The target is an ATP-binding sugar transporter from a pro-phage family protein of Lysobacter.

Target sequence: MTSPFENMDDVLFETLGVVARIERDGGHTVRSLIMVRDGVERLGEFQQVIGRARHVVARNSEWVFRRGDEVTLDGRTQSVETLVRDDGLINEAILHG

Starting antibody Fv, numbered sequentially along each chain: VH: EVQLVQSGAEVKKPGASVKVSCKASGYTFTTFLIYWVRQAPGQGLEWIGEIYTSSGTANFNEKFKSRATLTVDTSTSTAYLELSSLRSEDTAVYYCARAPLENYWGQGTLVTVSS VL: DIQMTQSPSSLSASVGDRVTITCKASQNVYDNLAWFQQKPGKAPKGLIYSASTLQSGVPSRFSGSGSGTDFTLTISSLQPEDFATYYCQQQNGPPYTFGQGTKVEIK

Predicted complex (target, then binder):
Amino acid sequence: MTSPFENMDDVLFETLGVVARIERDGGHTVRSLIMVRDGVERLGEFQQVIGRARHVVARNSEWVFRRGDEVTLDGRTQSVETLVRDDGLINEAILHG
Amino acid sequence: EVQLVQSGAEVKKPGASVKVSCKASGYTFTTFLIYWVRQAPGQGLEWIGEIYTSSGTANFNEKFKSRATLTVDTSTSTAYLELSSLRSEDTAVYYCARAPLENYWGQGTLVTVSS
Amino acid sequence: DIQMTQSPSSLSASVGDRVTITCKASQNVYDNLAWFQQKPGKAPKGLIYSASTLQSGVPSRFSGSGSGTDFTLTISSLQPEDFATYYCQQQNGPPYTFGQGTKVEIK
């Protein structure tokens, strides 16, 4: 039996997400509904905006991102630069490329 | 309730084309993808291809790539498989499924190719 | 393409028997392996995804194990409704190929 919070996350991903293929080390892949956040401000050491990036969000039950993962959305592939949040249920990463 | 409802059975002659529809309901059509599988009488399952419903981008089994076309109409939440240059070995039940998890399938569409 | 080979191609069993079906991939598919059940005239039904995760509503007598290239579906105590054909499918990358199927028949 899943918890109410897991069911709410599933509804959000099923309503607002998109299917991506995520590949690690050139061979290990998954297909998962992820969320995409475009134009997220990148902050420097002093809280100044130094750029904007795409973030991706996955449920930990599906995939926990790490540097070098390749994320393909609608035929476009971008690499994970770094993981920025992981609360044990949901994790978020910055893409570059 | 998630449902995938396919178009009815088709009888075709060799060399013709067929277009099978798969109407989705009960979920947000553009978040999941639709893939297509066929099964010849008495045989196993064969993956044909998949389509990302948000963009219309498709991936195919190389065996079908030259003859298969996958499309979507997001305004009607409907996916389509078109198979051209039909041969008798294309006689099969054609299924659509929602992916990932593949826990919802259409009822199947029998396509019979005979002279 | 990744070839998926199931064993056996068919088997006969009685209600209450433990049934084991194996699936071998021609290359590493990690845990990206699904199992389906199909009854005559019906669409396939998903049983297991990610090698060992049970689909919602599937009885606990079904279990999956394995990783890499060697996978097993087990039915711990066969029931009358379990007589069907079972397919594995690799889901690591397209084309998402199926095994040839294993028909489980009543003895």

All structures and binding changes here are computed predictions, not measurements.

Heavy-chain Thr31, in CDR-H1, rests on target Glu14, Thr15 and Gly17 and hydrogen-bonds to the backbones of Glu14 and Val19. Is T31H predicted to weaken or strengthen association with the target?

It strengthens it, becoming the running best. His31 keeps the Val19 bond, hydrogen-bonds to the Gly17 backbone and packs against Gly17 and Val18. Heavy-chain Glu50 gains a salt bridge to target Arg31, while heavy-chain Ser55 loses its bond to target Asp74. The polar ring may suit this stretch of backbone, though the new bridge could also contribute.

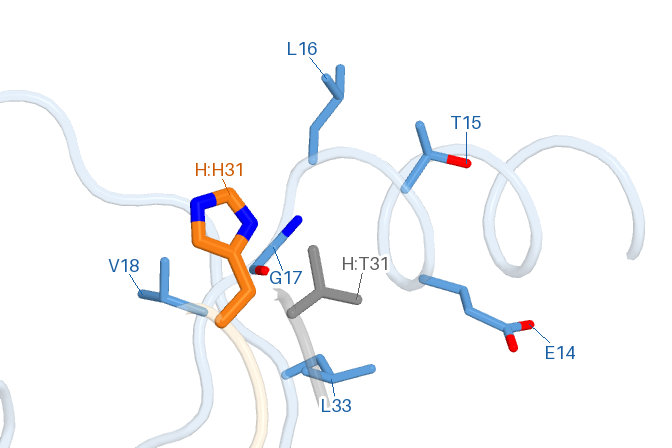
Heavy-chain T31H beside target Glu14 to Val18 and Leu33, with the old side chain gray, the new one orange and target residues blue. These views use one predicted model apiece and draw its polar contacts as dashes; the discussion ignores those that don't recur across predictions.

Light-chain Pro95, in CDR-L3, makes no steady target contact. Is the P95T mutant predicted to be the better binder?

Yes, and it becomes the running best. Thr95 makes no steady contact either, but light-chain Tyr96 gains a hydrogen bond to target Arg31, and a backbone bond to target Thr29 passes from light-chain Asn92 to Gly93. Removing proline's constraint probably lets the loop settle differently.

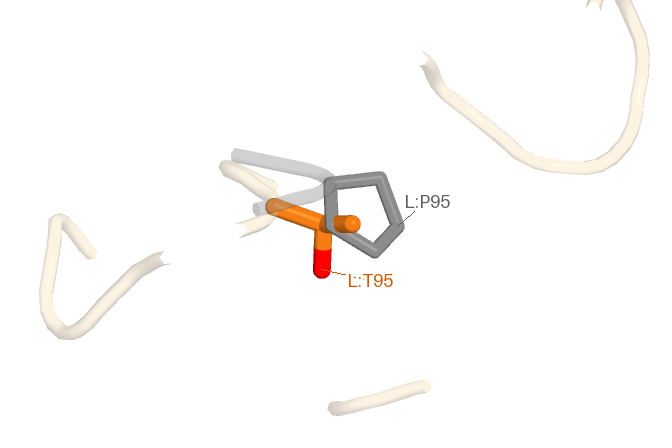
Light-chain P95T, with no target residue close enough to draw.

Heavy-chain Leu33, in CDR-H1, packs against target Arg31. Does L33Y leave the target bound more firmly in the prediction than the running best does?

No, less firmly, so Leu33 stays. Tyr33 touches target Val19 and Arg31, and heavy-chain Tyr52 gains backbone hydrogen bonds to target Val19 and Asp74. These additions do not explain the loss, though the ring may be too bulky here.

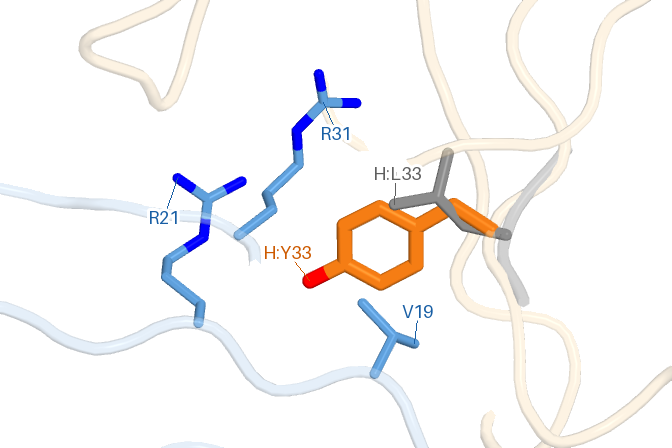
Heavy-chain L33Y near target Val19, Arg21 and Arg31.

In the heavy chain, His31 lies on target Gly17 and Val18, its neighbor Phe32 on target Leu33, and CDR-H3 Pro100 on target Val19 and Leu33. Do H31R, F32V and P100K together weaken or strengthen the modelled association?

They weaken it greatly and are dropped. Arg31 of the heavy chain bonds to the target's Thr15 and Leu16 backbone, Val32 touches target Val19, and Lys100 forms a salt bridge with target Glu62. However, both residues stop packing on target Leu33 at positions 32 and 100, and target Arg31 loses its links to heavy-chain Glu102 and light-chain Tyr96. Lost nonpolar packing may matter, but no single mutation can be blamed.

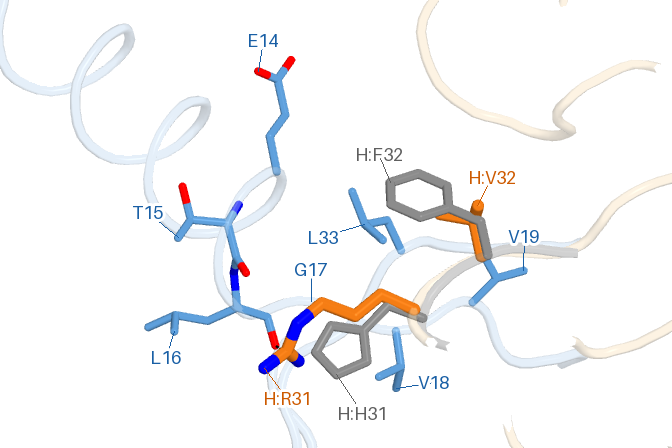
Heavy-chain H31R and F32V beside target Glu14 to Val19 and Leu33.

Light-chain Val29, in CDR-L1, has no lasting contact with the target. Is V29I predicted to bind better?

No, comparably, and Val29 stays. Ile29 also remains out of contact, so its extra carbon probably has little to act on.

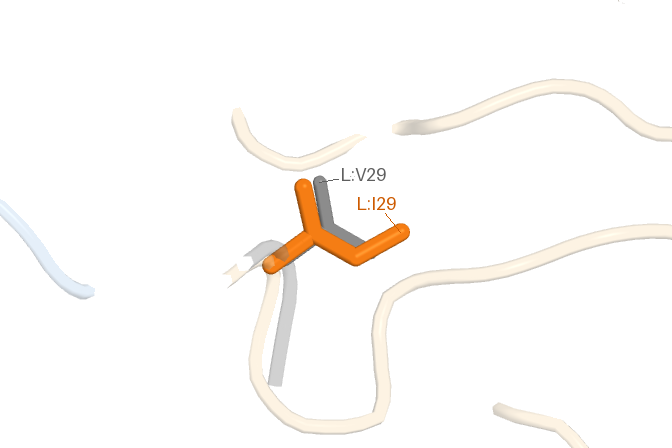
Light-chain V29I, with no target residue within drawing range.

Light-chain Thr53, in CDR-L2, does not steadily touch the target. Is T53N expected to hold it more firmly?

No, about as firmly, and it is not kept. Asn53 finds no partner, which likely makes this polar swap immaterial.

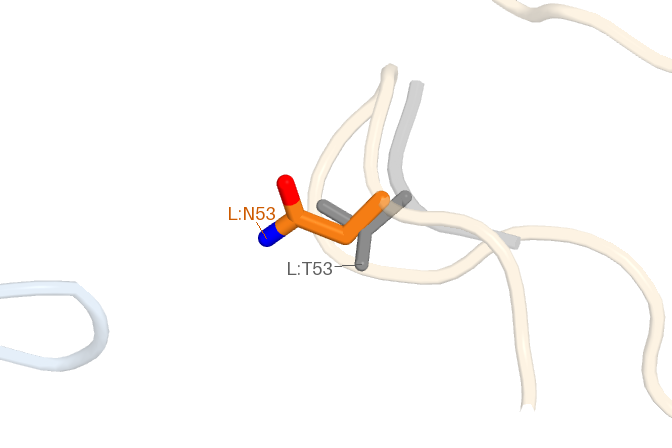
Light-chain T53N, with no target residue nearby to show.

Light-chain Tyr30, in CDR-L1, packs against target His28 and hydrogen-bonds to the Gly26 backbone. Does Y30E weaken or strengthen the predicted association?

It weakens it greatly and is discarded. Glu30 only grazes His28, and light-chain Asn32 and Asn92 lose their bonds to the target backbone at Gly27 and Thr29. Light-chain Tyr49 gains contact with target Ser61. The tyrosine ring and hydroxyl seem to anchor this edge of the interface.

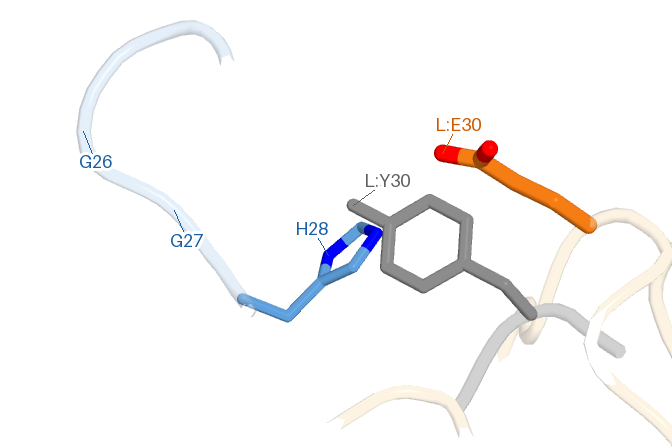
Light-chain Y30E beside target Gly26, Gly27 and His28.

Light-chain Asn32, also in CDR-L1, hydrogen-bonds to the backbone of target Thr29. Is N32T predicted to be the better binder?

No, it is comparable, and Asn32 remains. Thr32 merely brushes target His28, Thr29 and Val30, and light-chain Gly93 also loses its bond to Thr29. Those bonds appear individually dispensable.

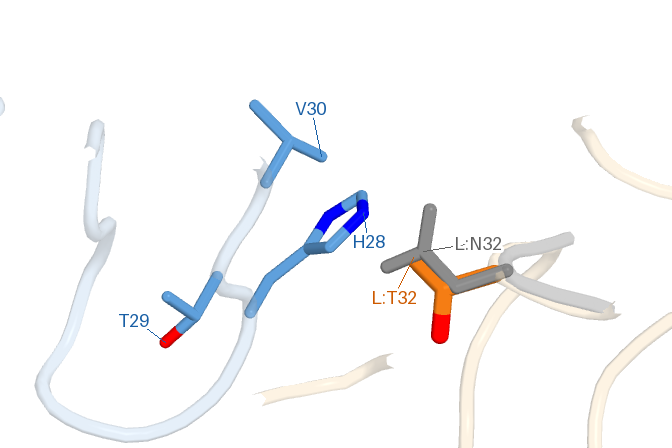
Light-chain N32T near target His28, Thr29 and Val30.

Heavy-chain Pro100 sits against target Val19 and Leu33. Does P100F leave the target more firmly bound in the model?

No, far less firmly, and it is rejected. The mutant has no reliable predicted placement, so its contacts cannot be read. Phenylalanine may be too large, or CDR-H3 may need proline's rigidity.

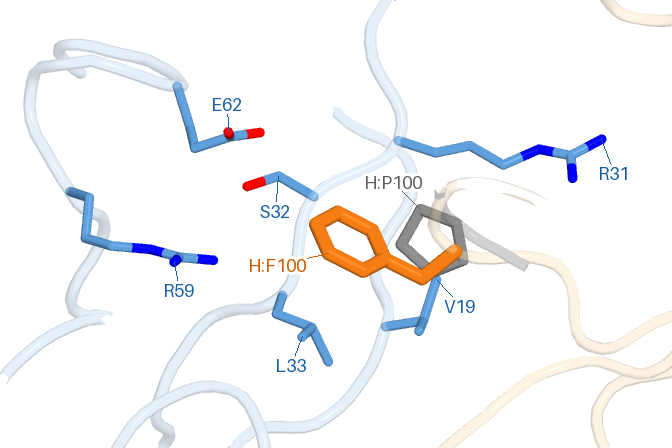
Heavy-chain P100F with target Val19, Arg31, Ser32, Leu33, Arg59 and Glu62.

At that same heavy-chain proline, is P100L expected to weaken or strengthen association?

It weakens it greatly, so Pro100 stays. Again the binding arrangement is uncertain. Being nonpolar is apparently not enough, which points to proline's compact shape or its hold on the loop.

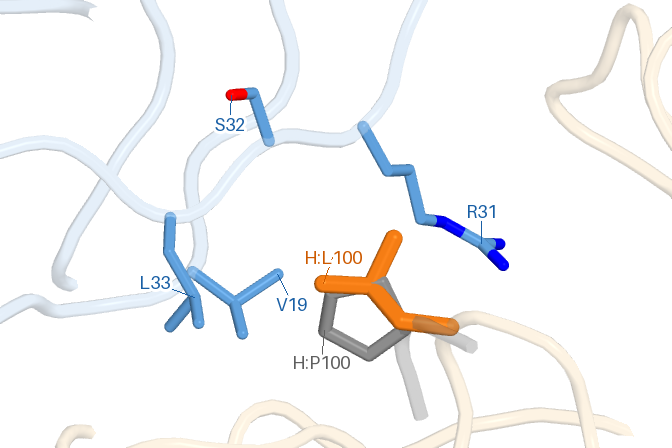
Heavy-chain P100L with target Val19, Arg31, Ser32 and Leu33.

Heavy-chain Tyr52, in CDR-H2, packs against target Val19. Is the Y52F mutant predicted to bind better?

No, about equally, and Tyr52 is retained. Phe52 makes the same contact, suggesting that the hydroxyl adds little.

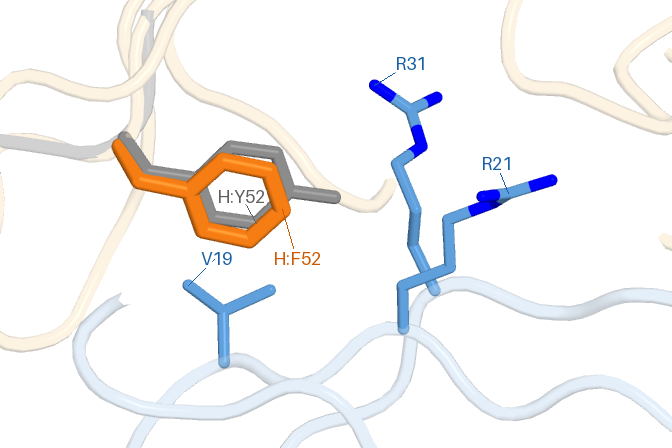
Heavy-chain Y52F near target Val19, Arg21 and Arg31.

Heavy-chain Leu33 still leans on target Arg31. Is L33T predicted to grip the target more firmly?

No, much less firmly, and it is dropped. Thr33 touches target Val19 but no longer packs on Arg31. With the larger tyrosine also worse, a medium-sized nonpolar side chain seems to fit best.

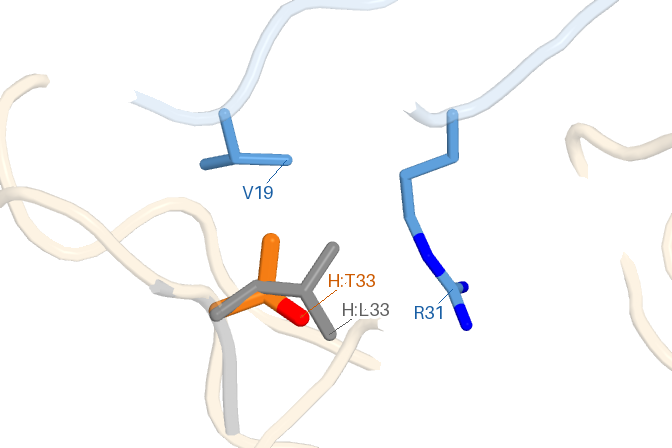
Heavy-chain L33T near target Val19 and Arg31.

Heavy-chain Asn59, in CDR-H2, only skims target Arg21. Does N59E weaken or strengthen the computed association?

It does neither, and is not carried forward. Glu59 forms a salt bridge with Arg21, but giving up contact with water may cancel the benefit of pairing the charges.

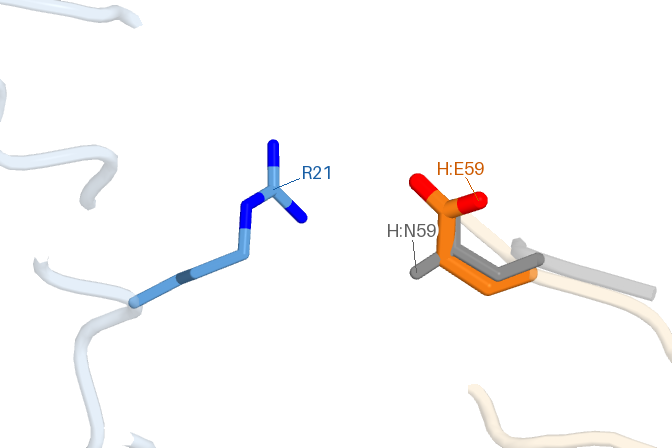
Heavy-chain N59E beside target Arg21.

Light-chain Tyr30 still engages target Gly26 and His28. Is Y30L predicted to be the better binder?

No, it is worse, so Tyr30 stays. Leu30 packs on His28 but cannot bond to Gly26, and light-chain Asn32 and Asn92 lose their bonds to the target Thr29 backbone. The retained packing may explain why leucine costs less than glutamate.

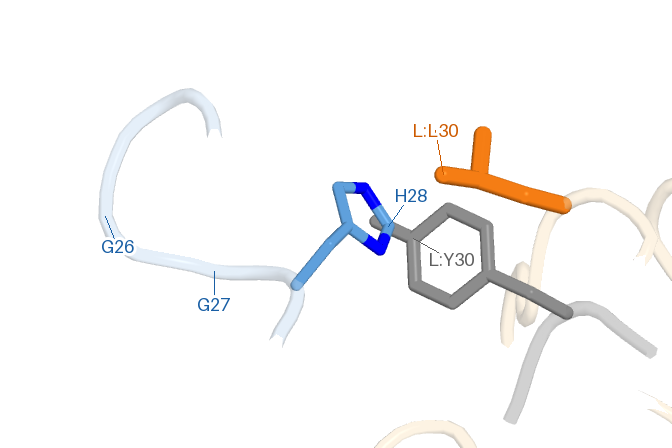
Light-chain Y30L beside target Gly26, Gly27 and His28.

Heavy-chain His31 contacts target Gly17 to Val19, heavy-chain Asn103 in CDR-H3 has no steady contact, and light-chain Gln91 in CDR-L3 lightly touches target Thr29 and Arg31. Do heavy-chain H31V and N103H with light-chain Q91E leave the target more firmly bound in the prediction?

Yes, more firmly, and the mutations are kept. Val31 packs on target Glu14, Thr15, Gly17 and Leu33 and keeps the Val19 backbone bond, while His103 stays out of contact. Glu91 forms a salt bridge with target Arg31, and heavy-chain Glu102 loses its own. Broader packing and the new charge pairing are both plausible causes, but this mutant cannot separate them.

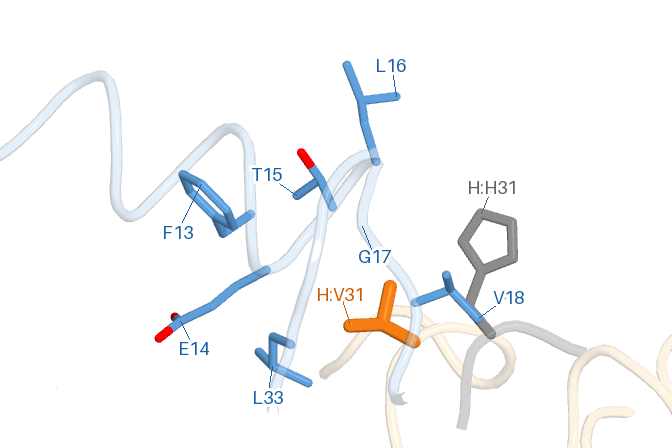
Heavy-chain H31V beside target Phe13 to Val18 and Leu33.

The best design overall carries heavy-chain T31V and N103H and light-chain Q91E and P95T. It is predicted to bind far better than the start, with a confidently modelled interface.

Final sequence: VH: EVQLVQSGAEVKKPGASVKVSCKASGYTFTVFLIYWVRQAPGQGLEWIGEIYTSSGTANFNEKFKSRATLTVDTSTSTAYLELSSLRSEDTAVYYCARAPLEHYWGQGTLVTVSS VL: DIQMTQSPSSLSASVGDRVTITCKASQNVYDNLAWFQQKPGKAPKGLIYSASTLQSGVPSRFSGSGSGTDFTLTISSLQPEDFATYYCQQENGPTYTFGQGTKVEIK

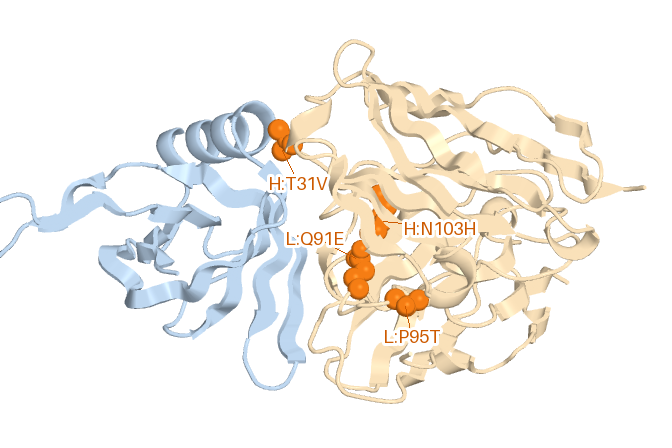
The final complex, with the target pale blue, the binder pale orange and side chains that differ from the start as orange spheres.

The predictions favor a close nonpolar fit around target Val19, Leu33 and the stalk of Arg31, supplied by heavy-chain Leu33, Pro100, Phe32 and an aromatic ring at 52. Heavy-chain position 31 bonds to the Val19 backbone in every variant, with histidine or valine appearing in the improved designs. The charge of target Arg31 is met by heavy-chain Glu50 and light-chain Glu91, although neither was tested alone. Along target Gly26 to Thr29, the predictions favor light-chain Tyr30, accompanied by Asn92's bonds to the target backbone, and they prefer threonine to proline at light-chain 95.

They argue against replacing heavy-chain Pro100, enlarging or shrinking heavy-chain Leu33, or removing the light-chain Tyr30 ring. A salt bridge to target Arg21 and conservative swaps at light-chain 29 and 53 bring no predicted gain.